Side-chain replacements in a minibinder against a DUF3598 protein

The target was a DUF3598 domain-containing protein from Cyanobacteriota, possibly a single domain of it. Its binding site combined a face of beta strands with neighbouring loops, and the binder was a helical miniprotein of 69 residues.

Target sequence: MGIGLNVGEWELLQRNVGEWRGWFDSLDRTLQCTKRQPSLLTLKPAPPGVPLNLTLLLWPEGAGSSSPHKLPAGEPEKRIVQSFMRLDPDMGVFGTGSFSRGTLYRSTWTKLYAEFGFLHDQRRHRLVLLWDGAGELDRIVLIREFLAGSSALERPPLEPDQLIGDWRCDLPSPGDNICFSASDLDRWIFLPDGGAFLAPAQIDSHQPFSIEALWLSSATRLERISRRYSEHGALSSVNHQLLTR

Starting binder: SVAEQIRSLFRRLARANRRGNFARAARILRQLDEVAAAAGLGSEGDRRKIVNKYALTFEEEQFDYNKED

Computed backbone of the complex, before any changes:
Amino acid sequence: MGIGLNVGEWELLQRNVGEWRGWFDSLDRTLQCTKRQPSLLTLKPAPPGVPLNLTLLLWPEGAGSSSPHKLPAGEPEKRIVQSFMRLDPDMGVFGTGSFSRGTLYRSTWTKLYAEFGFLHDQRRHRLVLLWDGAGELDRIVLIREFLAGSSALERPPLEPDQLIGDWRCDLPSPGDNICFSASDLDRWIFLPDGGAFLAPAQIDSHQPFSIEALWLSSATRLERISRRYSEHGALSSVNHQLLTR
Amino acid sequence: SVAEQIRSLFRRLARANRRGNFARAARILRQLDEVAAAAGLGSEGDRRKIVNKYALTFEEEQFDYNKED
């Protein structure tokens, strides 16, 4: 593969640059929030030749306010600093700047995880799904982030009726419409802020499976990311669609 | 120690997986089988406990990788 192909995804990742205030919410398998940490994630501009620098600050549970735009008083409990010169193979970045990463090869010694990062305008909606050593979906981390200085706010929880009907596919290329029926959505789990996912509660070691996420960023804009694993445990494809109506 | 061996193997497995080095990942998986068997911990239940105790958390996997360089 040539340098141009890697530059394309690297450039798309730069759309995530900014100072992002919000929350890291840990949910159990019944979707009850067991821990909420106020967060500040900063990605600094990365012009050519300059690494992408990430700083993540997390505050203790109970430190914040109901507004994502007001930083908590007091000191964060965790500070993580990272510097990136390139994308790792486990990460894919799509035409909207949205991304996904996760386990490339699942085995009996592997805890499976998948992250879906959605980006639109002044909002980021990230979802991390975590399976335990027995292959049971065990923890969900919902990360809602809002660009500092903006008026961006959380949107209402996703309702299935908002998805039903025809959607025009704009990415990866203009093409066939997608239509959701009520039955298509029966097994999806609906989340705050316009998110949803479809994933096995239990991973079978000898069966192929899919992990999918949706984000309705506005009434007329929907992103879909699908990760597919072979019966042998290898990630076989990652697909992204931008859908409009 | 066995615990130190297992922790090291899980860190290396996470790195091999993240980098798509499947040949290395396969070697590390065989080493995990061997270490567990040598310690008398070959059951399905033993493996689950080992994975739950020693496999990196999402946060560790996402951030400790960069610190090792």

All structures and binding effects here were predicted by computer and should not be taken as experimental results.

At the start, the binder's first three helices surrounded the target's loop residue Trp109 and reached the loops bearing Asp90 and Gly133, while its fourth helix lay across the strands. Each step tested one or more replacements on the template, meaning the best design up to that point.

Step 1. Y65E replaced a helix 4 tyrosine that only grazed target Asp88. The sequence containing Y65E was predicted to bind about as tightly as the template. Glu65 made no lasting contact, although binder Leu13 now rested against target Trp109 and binder Arg18 formed a salt bridge with target Asp88. The tyrosine probably contributed little in this pose, and the template stayed as it was.

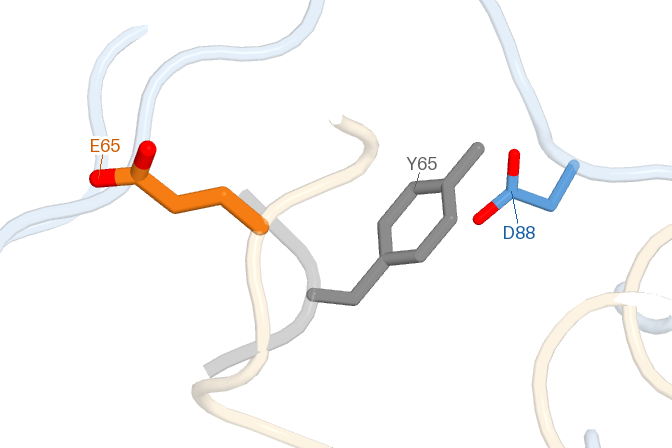
Y65E near target Asp88, with the old side chain in gray, the new one in orange and the target in blue. Throughout, dashed lines are the polar contacts of just the one model drawn; the discussion ignores those that don't recur across predictions.

Step 2. N66H changed a loop asparagine just beyond helix 4 that lay against target Gln82. Under this variant, the modelled interaction was essentially unaffected. His66 had no stable partner, while the salt bridge between binder Arg18 and target Asp88 appeared again. The asparagine's contact seemed dispensable, but histidine offered no advantage and was not kept.

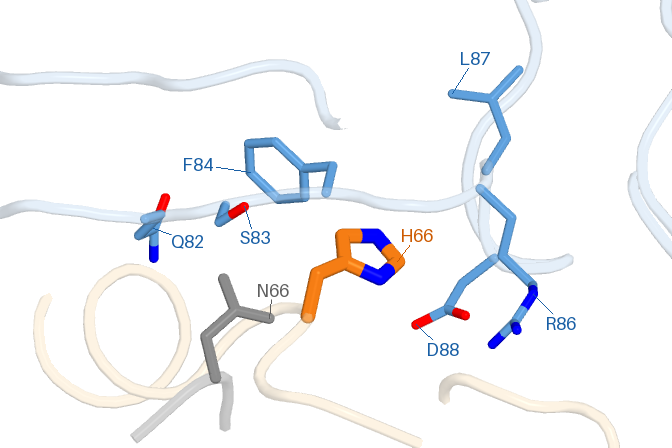
N66H beside target Gln82, Ser83, Phe84 and Arg86.

Step 3. F10D put aspartate in place of a helix 1 phenylalanine that packed against target Trp109. Carrying F10D, the binder formed a far weaker predicted interaction than the template did, and it could not be placed reliably on the target. Exchanging a large nonpolar ring for a short, charged group probably stripped away part of the tryptophan's hydrophobic enclosure. Phe10 stayed.

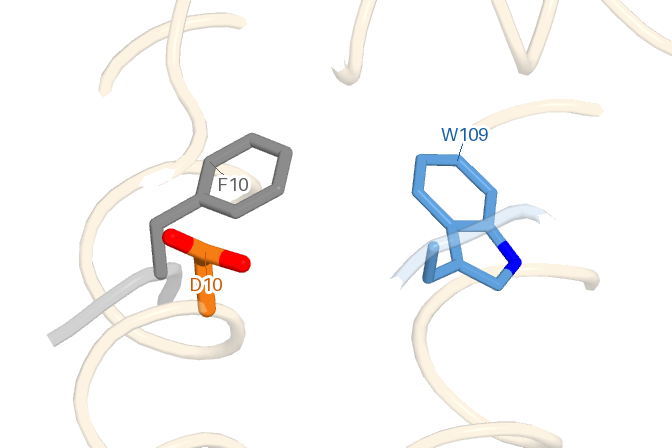
F10D next to target Trp109.

Step 4. F63E replaced a helix 4 phenylalanine that touched target Leu56 and Ile80. Predicted binding under F63E was greatly improved, and this variant became the template. Glu63 still lay against Ile80 and added a salt bridge to target Lys78. Binder Gln62 gained a hydrogen bond to target Gln82, binder Tyr65 settled against that same residue, and binder Arg18 paired with target Asp88. Glutamate likely suited this mixed surface because its methylene groups could cover the isoleucine while its carboxylate met the lysine.

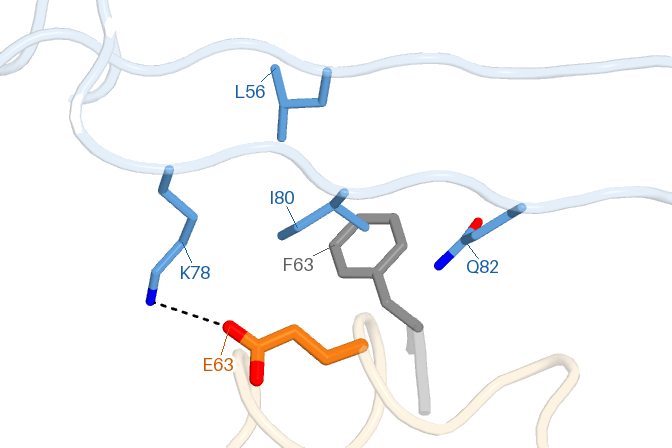
F63E among target Leu56, Lys78, Ile80 and Gln82.

Step 5. L32Y exchanged a helix 2 leucine, another neighbour of target Trp109, for tyrosine. When the binder carried L32Y, its predicted affinity fell steeply. No dependable bound arrangement emerged, so new contacts could not be assigned. The longer, rigid ring may have been more than the space beside the tryptophan could hold. The template kept Leu32.

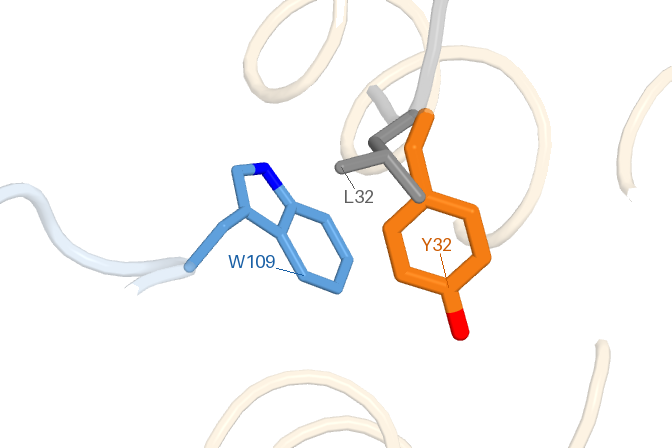
L32Y beside target Trp109, with the variant laid onto the template's pose.

Step 6. R47S shortened a helix 3 arginine that lay along target Thr108 and Trp109. The prediction was that R47S weakened binding severely, and the binder's position became uncertain. Arginine offers a long hydrocarbon stem and a flat end group as well as a charge, and serine probably could not supply the same packing surface. Arg47 was retained.

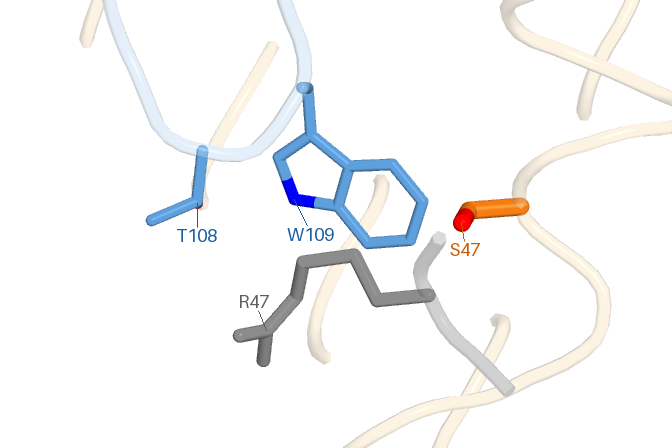
R47S superimposed on the template's pose, with target Thr108 and Trp109.

Step 7. E63W replaced the glutamate that paired with target Lys78 and touched Ile80. The sequence containing E63W was predicted to bind far more loosely. Trp63 contacted target Leu54, Ile80 and Gln82, with a backbone hydrogen bond to Gln82, but the salt bridge was gone. Binder Gln62 also lost a hydrogen bond to target Gln82, and binder Tyr65 left target Gln82 and Phe84. Like phenylalanine before it, tryptophan apparently could not match the charge pair and the contacts that accompanied it. Glu63 remained.

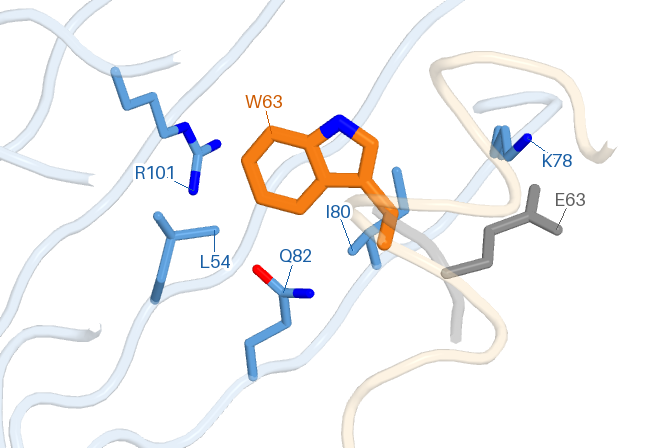
E63W with target Leu54, Lys78, Ile80, Gln82 and Arg101.

Step 8. D33L substituted leucine for a helix 2 aspartate that hydrogen-bonded to target Trp109. Under this variant, the modelled interaction was strongly disfavoured, and no trustworthy complex was obtained. Leucine's side chain cannot accept a hydrogen bond, so the tryptophan's ring NH probably lost its partner. The template kept Asp33.

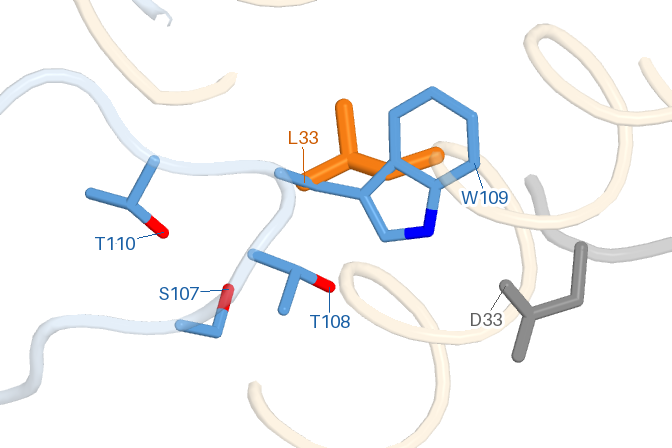
D33L laid onto the template's pose, near target Ser107, Thr108, Trp109 and Thr110.

Step 9. A36F+R48F introduced two phenylalanines. Ala36 in helix 2 had touched target Trp109, and Arg48 in helix 3 had rested on target Gly133 and Ala134. Carrying both, the binder formed a much weaker predicted interaction, with no well-defined placement. Crowding of the tryptophan by Phe36 was a plausible cause, but the step did not separate the two replacements. Neither was carried forward.

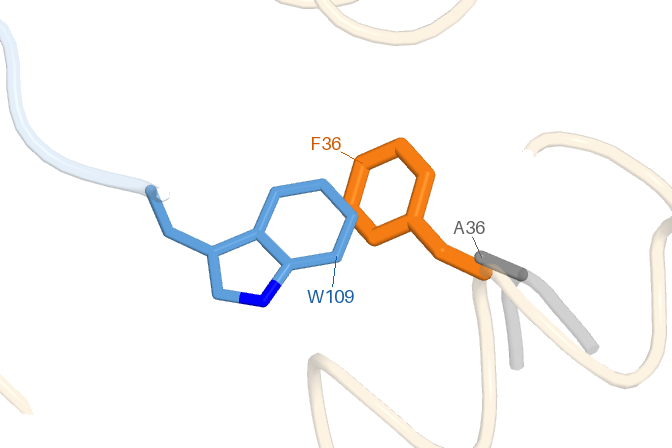
A36F beside target Trp109, with the variant overlaid on the template's pose.

Step 10. F58W enlarged a helix 4 ring that sat on target strand residues Tyr113, Val128 and Leu130. Predicted binding under F58W was improved, making this the new template. Trp58 held all of those contacts and also reached target Val141. The broader ring likely covered this hydrophobic patch more completely.

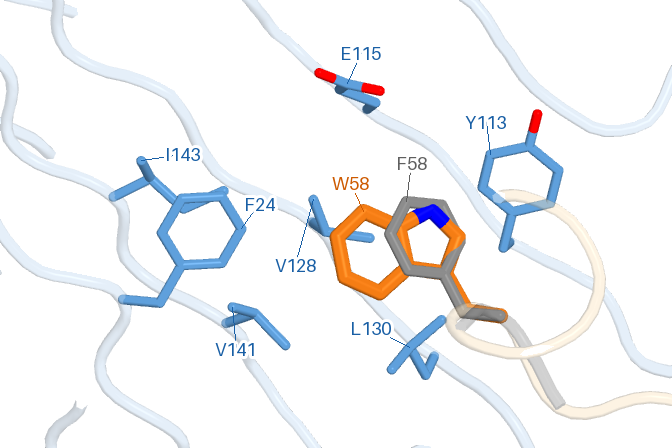
F58W with target Phe24, Tyr113, Val128, Leu130 and Val141.

Step 11. R18W replaced a helix 1 arginine that lay against target Asp88 and Asp90, forming a salt bridge with the former and a backbone hydrogen bond with the latter. It also sat near the like charge of target Arg101. When the binder carried R18W, its computed affinity fell. Trp18 only brushed target Asp88, Pro89 and Asp90, and binder Asn17 lost its hydrogen bonds to the backbone of target Leu104 and Tyr105, although binder Tyr65 gained contact with Asp88. Arginine's fit to the acidic loop apparently outweighed any repulsion, and it was kept.

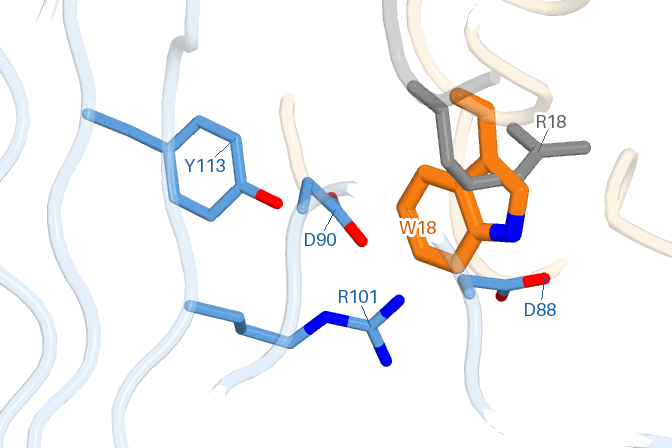
R18W near target Asp88, Asp90, Arg101 and Tyr113.

Step 12. L32I swapped the helix 2 leucine against target Trp109 for its isomer. The calculation suggested that L32I weakened binding drastically, and it gave no reliable pose from which to read a cause. Isoleucine branches closer to the backbone, so this result, together with L32Y, hinted that the position depended on leucine's particular shape. The template was unchanged.

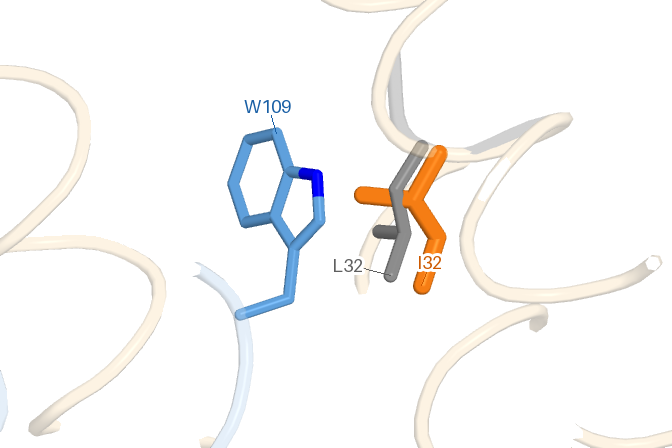
L32I superimposed on the template's pose, next to target Trp109.

Step 13. N52D placed a charge on a helix 3 residue that hydrogen-bonded to the backbone of target Gly133. The sequence containing N52D bound with about the same predicted tightness. Asp52 preserved the bond, probably because both side chains offer an accepting oxygen at a similar reach. The template retained Asn52.

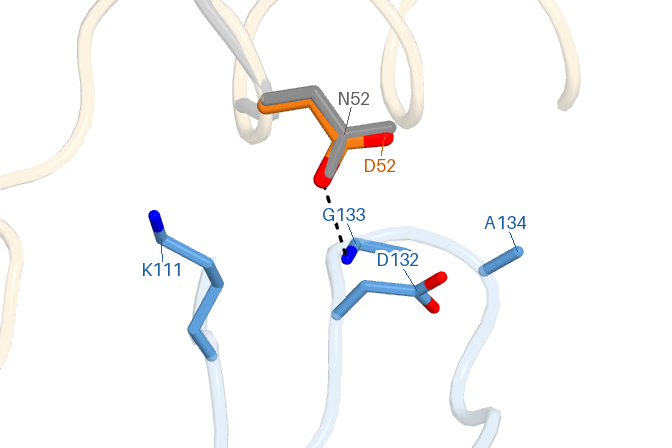
N52D with target Lys111, Asp132, Gly133 and Ala134.

Step 14. A25I+L29V altered two helix 2 residues a turn apart. Ala25 had made no consistent target contact, whereas Leu29 had touched target Ser107 and Trp109. Under this variant, the modelled interaction was favoured, and both replacements entered the template. Ile25 reached target Tyr105, while Val29 kept Trp109 but gave up Ser107. Binder Leu13 also met target Trp109, and binder Trp58 met target Phe24. Added nonpolar coverage may have explained the gain, though neither replacement could be credited alone.

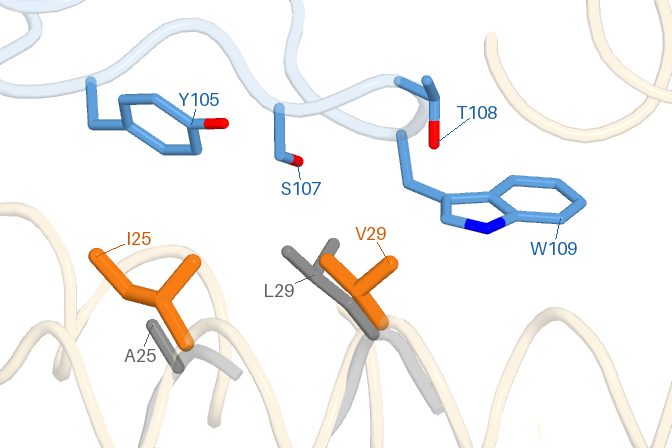
A25I+L29V alongside target Tyr105, Ser107, Thr108 and Trp109.

Step 15. F10V replaced the helix 1 phenylalanine on target Trp109 with a smaller nonpolar residue. Carrying F10V, the binder formed a weaker predicted interaction than the template. Val10 scarcely reached the tryptophan. Binder Phe22 and Val29 lost contact with target Tyr105 and Trp109, respectively, and binder Arg18 lost its salt bridge to target Asp88. Taken with F10D, this suggested that the position needed bulk as well as nonpolar character. Phe10 stayed.

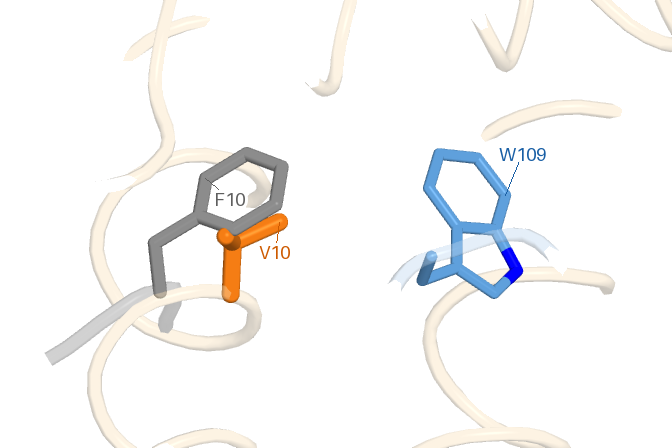
F10V beside target Trp109.

Step 16. G20H+I50W changed a loop glycine that lightly touched target Pro89 and Leu104, and a helix 3 isoleucine that lay against target Trp109. Predicted binding under the pair was impaired, so neither was kept. His20 packed against Pro89 and Leu104, and Trp50 still met Trp109. However, binder Arg18 lost its backbone hydrogen bond to target Asp90, binder Trp58 left target Phe24, and binder Arg48 approached the like charge of target Arg106. Extra bulk at either position may have shifted the binder.

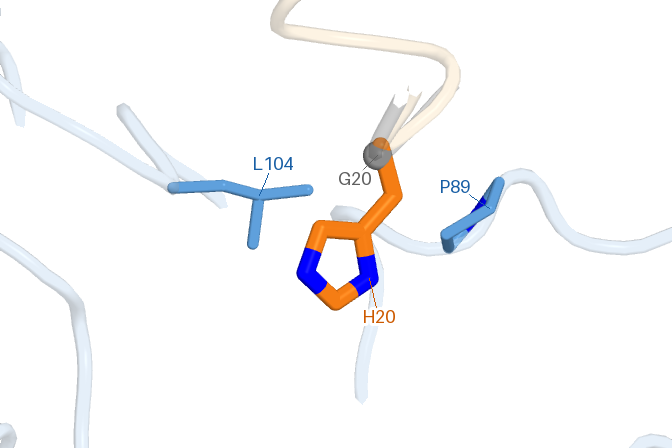
G20H with target Pro89 and Leu104.

Step 17. Y65F removed the hydroxyl from the helix 4 tyrosine, which by now rested on target Gln82 and Phe84 and hydrogen-bonded to Asp88. When the binder carried Y65F, its predicted affinity held roughly steady. Phe65 kept the ring contacts without the hydrogen bond, which may have been worth little in competition with water. The template kept Tyr65.

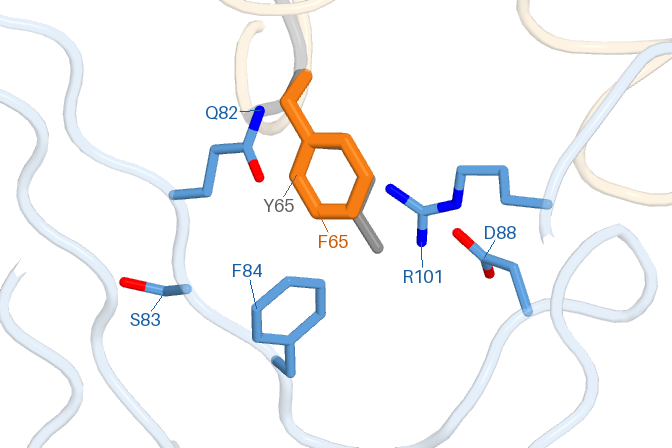
Y65F near target Gln82, Ser83, Phe84, Asp88 and Arg101.

Step 18. R48I replaced the helix 3 arginine lying on target Gly133 and Ala134. The prediction was that R48I left binding about the same. Ile48 touched the same residues, suggesting that this position provided simple packing and did not need a charge. The replacement was not adopted.

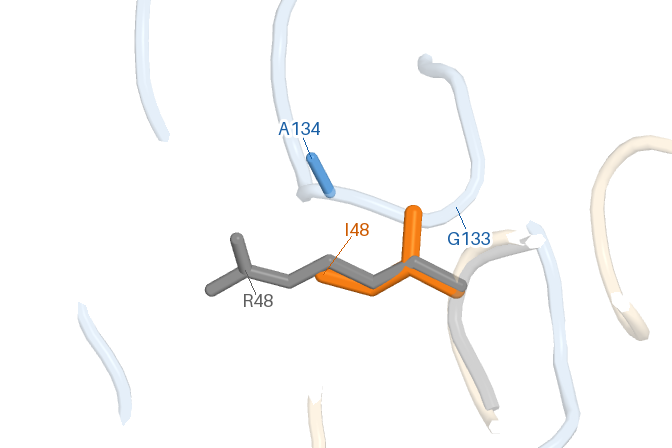
R48I beside target Gly133 and Ala134.

The best design overall was the template from step 14, which carried A25I+L29V+F58W+F63E. It was predicted to bind far better than the starting binder, and its interface was modelled with confidence.

Final binder: SVAEQIRSLFRRLARANRRGNFARIARIVRQLDEVAAAAGLGSEGDRRKIVNKYALTWEEEQEDYNKED

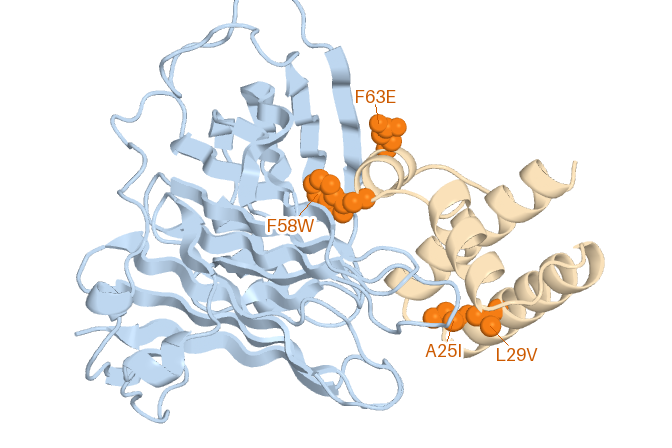
The whole final complex, with the target in pale blue, the binder in pale orange and side chains that differ from the start as orange spheres.

The predictions favoured a closely fitted pocket around target Trp109, lined by binder Phe10, Leu13, Val29, Leu32, Ala36, Arg47, Ile50 and Val51, with Asp33 supplying a hydrogen bond. Single replacements pointed to a large nonpolar ring at position 10, leucine at 32, a hydrogen-bond acceptor at 33 and a long side chain at 47. Paired replacements that enlarged position 36 or 50 were disfavoured, whereas Ile25, reaching target Tyr105, was favoured together with Val29.

On the target's strands, the predictions favoured a broad aromatic ring at binder position 58 and glutamate at 63, opposite target Lys78. At the acidic loop bearing target Asp88 and Asp90, they preferred binder Arg18 to tryptophan. Binder positions 48, 52, 65 and 66 tolerated the single replacements tried, without benefit. The changes to avoid were stripping or crowding the tryptophan pocket and trading a well-placed charge pair for aromatic bulk.